The target is an HPr-rel-A system PqqD family protein from Alphaproteobacteria, possibly a single domain of it. The binder is a nanobody (VHH).

Target sequence: MLRQAQHERGGGGRYVAAAADTLRIAPLDTLTAIYHRASGITHIVDSPVPELLEALSEPRSLSDLLGQLATDYDLTDADPAALTERLAELEAAGLVSRV

Starting nanobody: EVQLLESGGGEVQPGGSLRLSCAASGFTFSRRSMSWYRQAPGKQREWVSTIGVLGIPSYAESVKGRFTISRDNAKNTLYLQMSSLRAEDTAVYYCATSGTDSDLLNLGEYGYWGQGTLVTVKP

Residues are numbered sequentially along each chain, not by an antibody scheme. Every structure and binding outcome here is a computed prediction, not a measurement.

The target site spans strands bearing Leu31, His43, Ile44 and Val45, a loop from Asp46 to Pro48, and helices where hydrophobic Val49, Leu83 and Leu90 lie among charged Glu85, Arg86 and Glu89. In the starting nanobody, CDR1 supplies polar contacts, including a salt bridge from Arg31 to target Glu85. CDR2 presents hydrophobic side chains, CDR3 forms backbone hydrogen bonds with target Ile44 and Asp46, and framework Trp47 rests against target Thr30. This design is the first current lead, and all replacements are in the binder.

## Trial 1: Ile56Leu and Asp103Glu

Q: Ile56 in CDR2 lies against target Glu51, Tyr73 and Leu75. Asp103 in CDR3 contacts target Asp46, Val49 and Glu89 and forms a salt bridge with Arg86. What do Ile56Leu and Asp103Glu do together?

A: The variant ranks lower than the start, which remains the current lead. Its placement on the target is uncertain, so contacts cannot explain the loss, and neither replacement can be singled out.

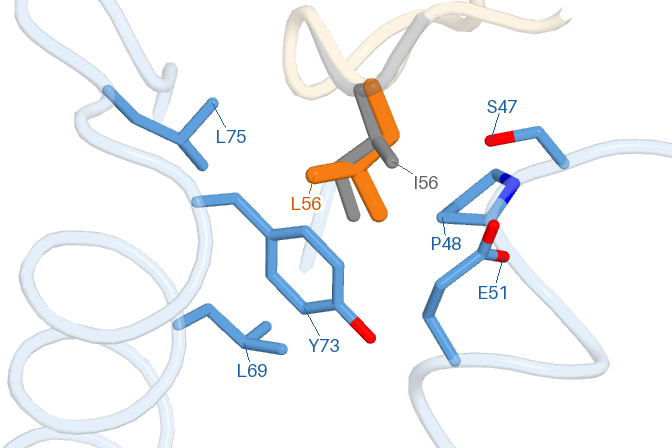
Ile56Leu, with the old side chain gray, the new one orange, and target residues including Glu51, Tyr73 and Leu75 blue. In every panel, a dashed line is a polar contact in that particular model; only those that persist from model to model count as bonds in the text.

## Trial 2: Asp103Ile

Q: Binder Asp103 has its salt bridge to target Arg86 and backbone hydrogen bonds to Asp46 and Glu89, while lying against Val49 and near Glu89's negative charge. How does Asp103Ile fare?

A: Predicted binding is improved, and this becomes the current lead. Ile103 gives up those polar bonds and nestles among target Val49, Arg86, Glu89 and Leu90. Hydrophobic contact and relief from charge repulsion probably outweigh the lost salt bridge.

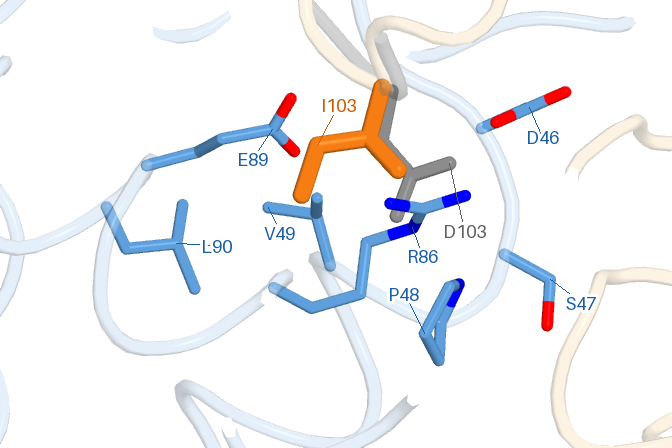
Asp103Ile among target Asp46, Val49, Arg86, Glu89 and Leu90.

## Trial 3: Leu54Arg

Q: Leu54 in CDR2 touches target Pro48, Ala82 and Leu83. What happens when Leu54Arg puts a long, positive side chain there?

A: Predicted affinity is far lower, and no reliable binding arrangement emerges. These nonpolar neighbours likely offer a charged group little to replace the water it must shed.

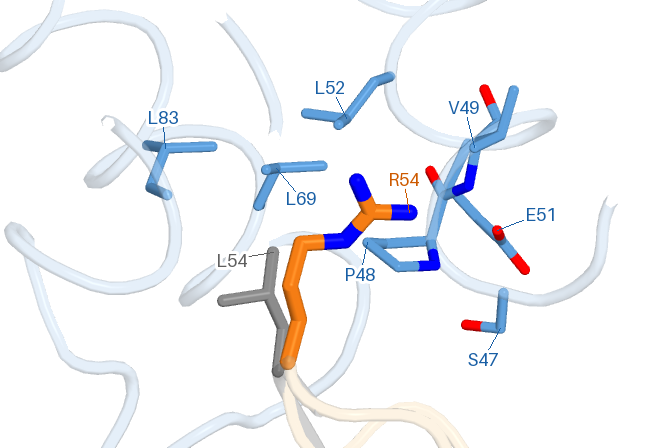
Leu54Arg laid onto the earlier design's pose, near target Pro48, Leu69 and Leu83.

## Trial 4: Ser102Tyr

Q: Ser102 in CDR3 only grazes target Glu89. What does the aromatic ring of Ser102Tyr bring?

A: The design comes out far behind in the prediction, without a well-defined complex. The loop may need a small residue here, although serine's slight contact does not explain so large a loss.

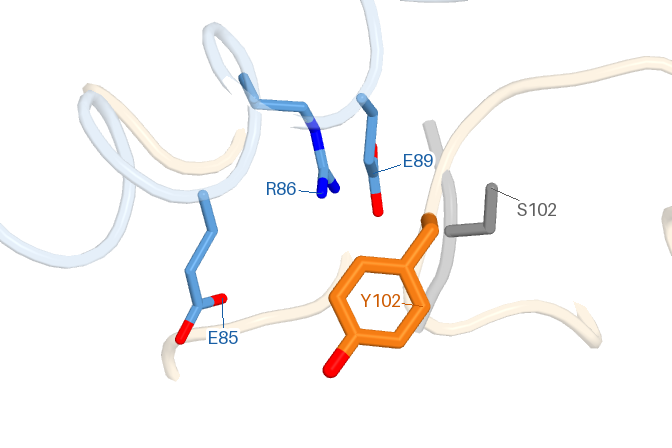
Ser102Tyr beside target Glu85, Arg86 and Glu89.

## Trial 5: Ile103Tyr

Q: Binder Ile103 sits among target Val49, Arg86, Glu89 and Leu90. How does enlarging it with Ile103Tyr compare?

A: It ranks lower, so isoleucine stays. Tyr103 keeps the same partners and also reaches target Val45. Touching more need not mean fitting better, and a rigid ring with a polar tip may suit this patch less than a compact aliphatic group.

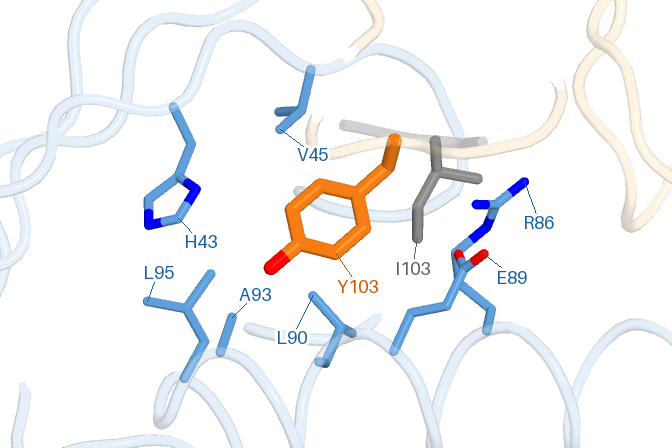
Ile103Tyr with target Val45, Arg86, Glu89 and Leu90.

## Trial 6: Ile56Leu and Ser102Val

Q: Binder Ile56 meets target Glu51, Tyr73 and Leu75, while binder Ser102 brushes target Glu89. What follows from combining Ile56Leu with Ser102Val?

A: Predicted binding is greatly reduced, and the nanobody cannot be placed with confidence. Altered branching in CDR2, added bulk in CDR3, or both could be responsible.

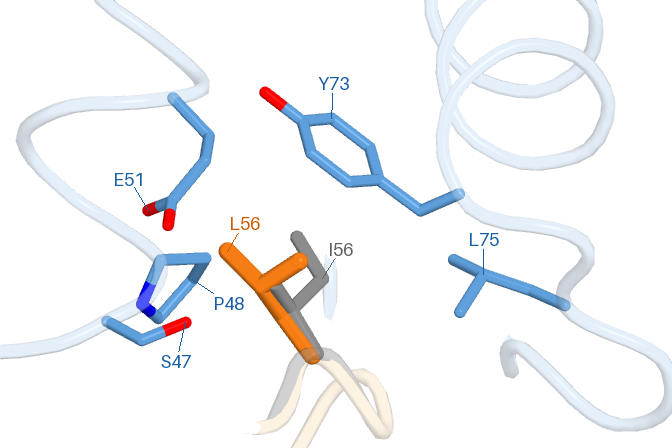
Ile56Leu overlaid on the earlier design's pose, with target Glu51, Tyr73 and Leu75.

## Trial 7: Ile56Phe

Q: The target neighbours of binder Ile56 include aromatic Tyr73, alongside Glu51 and Leu75. How does Ile56Phe do on its own?

A: It ranks far below the current lead and yields no dependable pose. Since phenylalanine is also hydrophobic, size and shape seem to matter here.

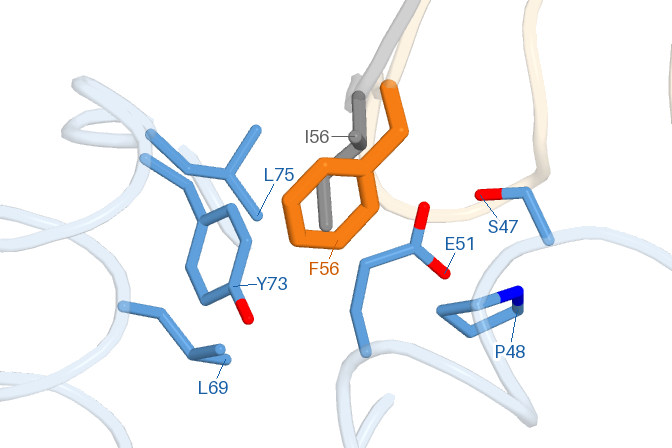
Ile56Phe near target Pro48, Glu51, Tyr73 and Leu75.

## Trial 8: Ser33Trp

Q: Ser33 in CDR1 forms a hydrogen bond with target Asp46. What is the effect of Ser33Trp?

A: Predicted affinity is much lower, and the binding geometry is unresolved. The bulky indole probably crowds the target loop where a small hydroxyl fits.

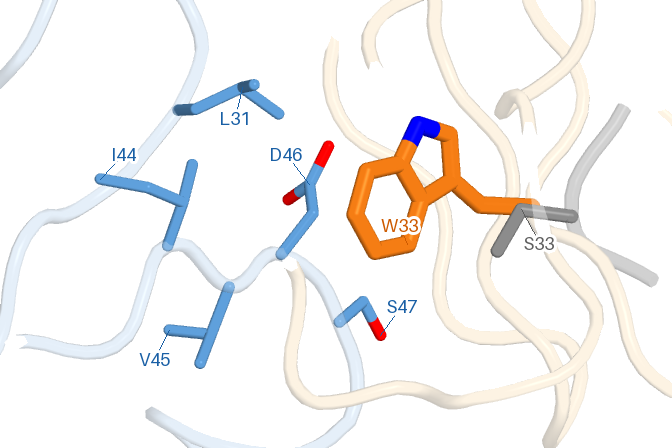
Ser33Trp beside target Leu31, Ile44, Asp46 and Ser47.

## Trial 9: Ser98Thr and Thr100Ser

Q: Neither Ser98 nor Thr100 in CDR3 touches the target consistently. Ser98Thr adds a methyl group and Thr100Ser removes one. Where does the pair rank?

A: It ranks higher, and both replacements join Ile103 in the current lead. Thr98 just reaches target Asp46, while Ser100 still has no steady partner. Elsewhere, binder Tyr37 gains a hydrogen bond to target Thr30 and binder Tyr110 meets target Leu31, while binder Arg31 and Asp101 lose their backbone hydrogen bonds to target Arg86. This suggests an indirect effect on how the loop sits, which cannot be credited to either replacement alone.

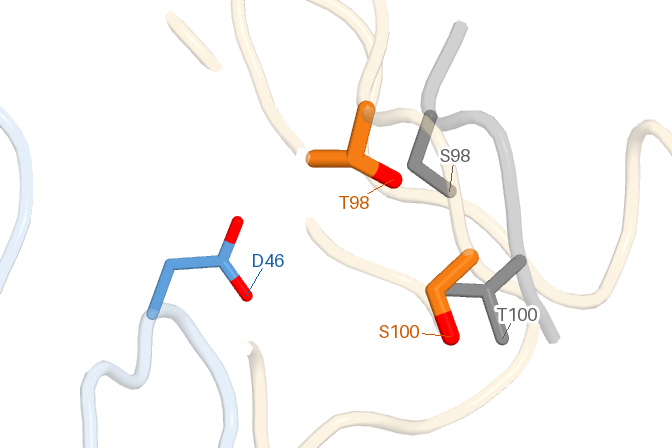
Ser98Thr and Thr100Ser with target Asp46.

## Trial 10: Ser33Asp

Q: Binder Ser33 retains its hydrogen bond to target Asp46. What about Ser33Asp, which stays fairly small but adds a charge?

A: This variant falls far behind in the prediction and has no clear docking position. Aspartate normally cannot donate serine's hydrogen bond, and it likely repels target Asp46.

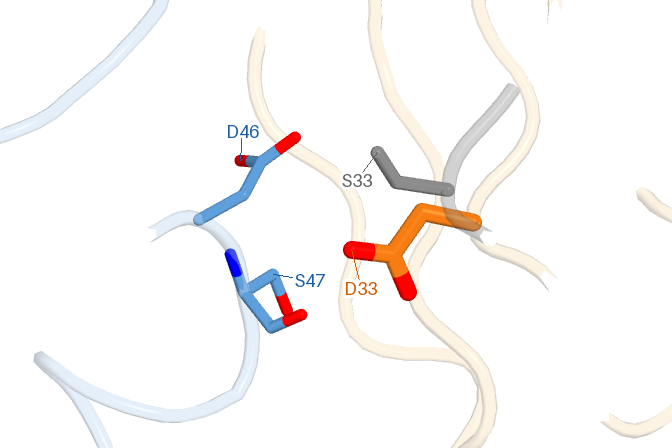
Ser33Asp next to target Asp46 and Ser47.

## Trial 11: Leu54Tyr and Leu107Ile

Q: Binder Leu54 rests on target Pro48, Ala82 and Leu83, and Leu107 in CDR3 leans on target Ile44. How do Leu54Tyr and Leu107Ile fare together?

A: Predicted binding is sharply reduced, with a complex too uncertain to read. Tyrosine may be too large for its patch, but the new branching at position 107 could also contribute.

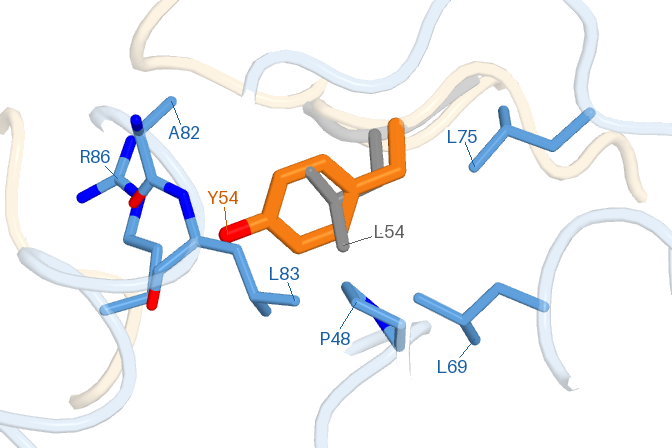
Leu54Tyr among target Pro48, Ala82, Leu83 and Arg86.

## Trial 12: Leu105Ile

Q: Leu105 in CDR3 lies against target Ile44, and their backbones share a hydrogen bond. What does moving the side chain's branch with Leu105Ile do?

A: The design ranks lower. Ile105 keeps those interactions and also touches target Leu31 and Asp46. Binder Arg31 and Asp101 regain their bonds to target Arg86, and binder Ile103 regains target Glu89, but binder Tyr37 and Tyr110 lose their recent contacts. This exchange does not clearly explain the outcome.

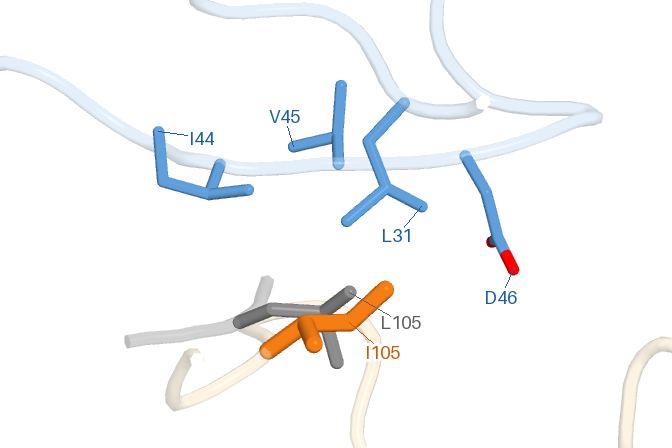
Leu105Ile with target Leu31, Ile44, Val45 and Asp46.

## Trial 13: Leu104Asp

Q: In the current lead, Leu104 in CDR3 sits against target His43. What happens when Leu104Asp makes it short and acidic?

A: Predicted affinity is higher, and the replacement is carried forward. Asp104 stays against target His43 and adds a hydrogen bond to it, a plausible source of the gain. The surrounding contacts of binder Arg31, Tyr37, Asp101, Ile103 and Tyr110 shift just as in trial 12, so that shift alone is unlikely to be the reason.

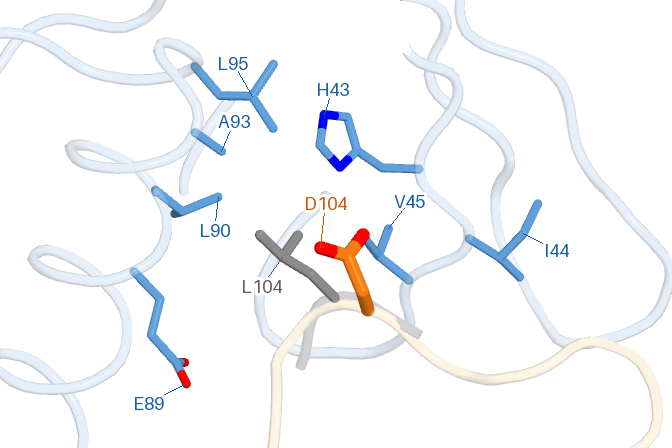
Leu104Asp near target His43, Val45, Glu89 and Leu90.

## Trial 14: Ile56Thr

Q: Binder Ile56 still contacts target Glu51, Tyr73 and Leu75. Ile56Thr keeps the branch point in a smaller, more polar residue. How does it compare?

A: It comes out far behind in the prediction, with no trustworthy placement. Taken with Ile56Phe, this suggests that the patch needs both isoleucine's shape and its nonpolar surface.

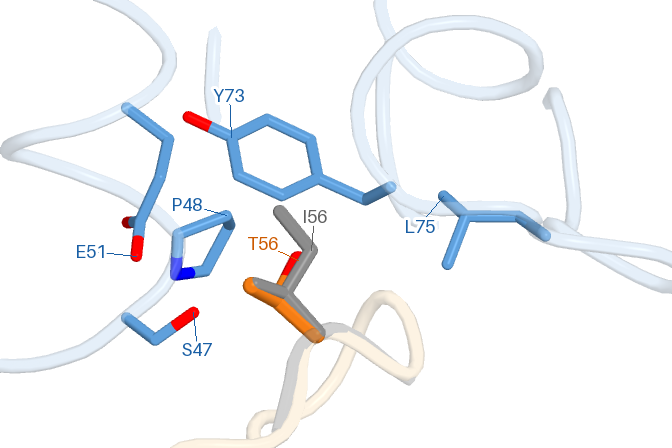
Ile56Thr laid onto the earlier design's pose, beside target Glu51, Tyr73 and Leu75.

## Trial 15: Leu54Asp and Ile103Lys

Q: Binder Leu54 touches target Pro48, Ala82 and Leu83, and binder Ile103 touches target Val49, Glu89 and Leu90. What comes of adding charges through Leu54Asp and Ile103Lys?

A: Predicted affinity is far lower, and no convincing complex forms. Lysine could in principle pair with target Glu89, but burying either new charge among nonpolar residues is probably costly. Their separate effects are unknown.

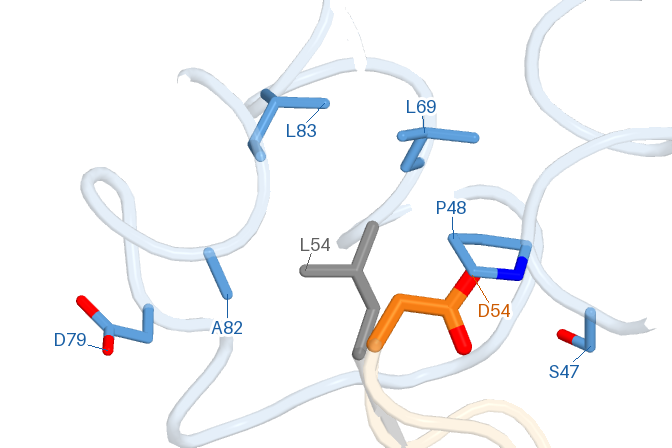
Leu54Asp overlaid on the earlier design's pose, near target Pro48, Asp79, Ala82 and Leu83.

## Trial 16: Gly52Tyr

Q: Gly52 in CDR2 makes only glancing contact with target Ser47. What is the result of giving it a side chain with Gly52Tyr?

A: The variant ranks far lower, and its orientation on the target is uncertain. There may be no room for a ring, or the loop may depend on glycine's backbone freedom.

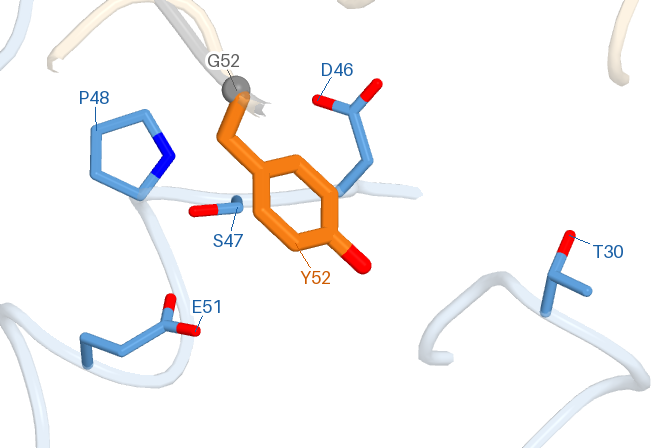
Gly52Tyr laid onto the earlier design's pose, with target Thr30, Asp46, Ser47 and Pro48.

## Trial 17: Asp104Ile and Leu105Ile

Q: Binder Asp104 hydrogen-bonds to target His43, while binder Leu105 now lies along target Leu31, Ile44, Val45 and Asp46. How do Asp104Ile and Leu105Ile act together?

A: Predicted binding is greatly reduced. Ile104 trades target His43 for Leu90, and Ile105 loses target Val45 but keeps its backbone bond to Ile44. Binder Ile103 moves from target Glu89 and Leu90 to Asp46 and Pro48, binder Ser102 gains a hydrogen bond to target Glu89, and binder Arg31 loses its bond to target Arg86. The pair appears to seat CDR3 less favorably.

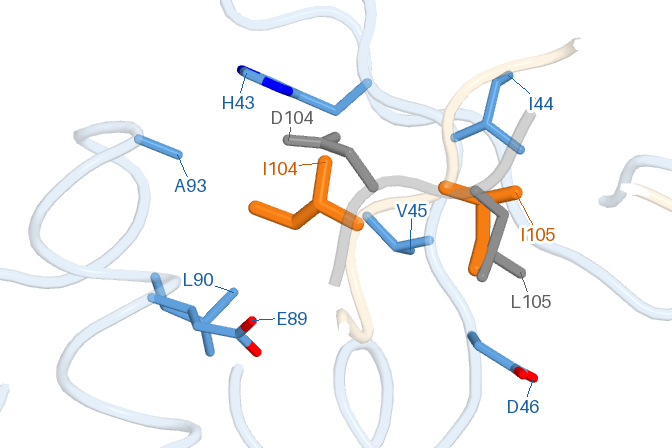
Asp104Ile and Leu105Ile with target His43, Ile44, Asp46 and Leu90.

## Trial 18: Ser33Asn and Asp104Glu

Q: Binder Ser33 and Asp104 hydrogen-bond to target Asp46 and His43, respectively. What does lengthening both with Ser33Asn and Asp104Glu do?

A: The design ranks far below the current lead. Both positions keep their partners, and Asn33 adds a hydrogen bond to the backbone of target Ser47, so the contacts do not explain the loss. Either longer side chain might introduce strain.

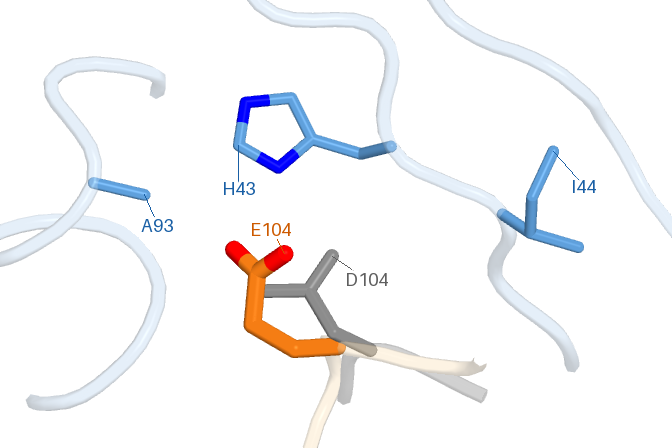
Asp104Glu beside target His43, Ile44 and Ala93.

## The resulting design

The best design is that of trial 13, carrying Ser98Thr, Thr100Ser, Asp103Ile and Leu104Asp. It ranks far higher than the start, and its interface is predicted with moderate confidence.

Final nanobody: EVQLLESGGGEVQPGGSLRLSCAASGFTFSRRSMSWYRQAPGKQREWVSTIGVLGIPSYAESVKGRFTISRDNAKNTLYLQMSSLRAEDTAVYYCATTGSDSIDLNLGEYGYWGQGTLVTVKP

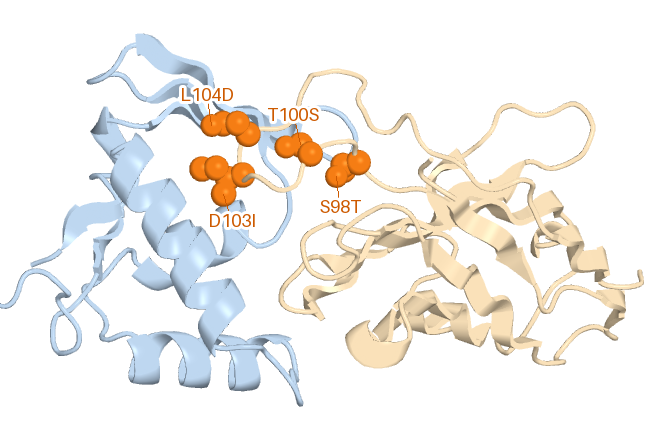
The whole final complex, with the target pale blue, the binder pale orange, and side chains that differ from the start as orange spheres.

## What this target wants

In CDR3, the predictions favor aliphatic Ile103 against target Val49, Glu89 and Leu90, followed by short, acidic Asp104 bonding to target His43. Binder Leu105 and Leu107 cover target Ile44, with Leu105 also pairing backbone to backbone. Binder Thr98 and Ser100 are favored as a pair despite little direct contact.

In CDR2, the predictions favor keeping the aliphatic surface: Leu54, beside Val53, against target Pro48, Ala82 and Leu83, and Ile56 against target Glu51, Tyr73 and Leu75. In CDR1, they favor the small hydroxyl of Ser33 facing target Asp46. Binder Arg31 and Trp47 also contribute contacts, though like Val53 they are never varied.

The predictions argue against large rings at binder positions 33, 52, 56, 102 and 103, charge at 54, aspartate at 33 and threonine at 56. Even conservative replacements can rank lower while adding contacts, so fit appears to matter as much as chemical class.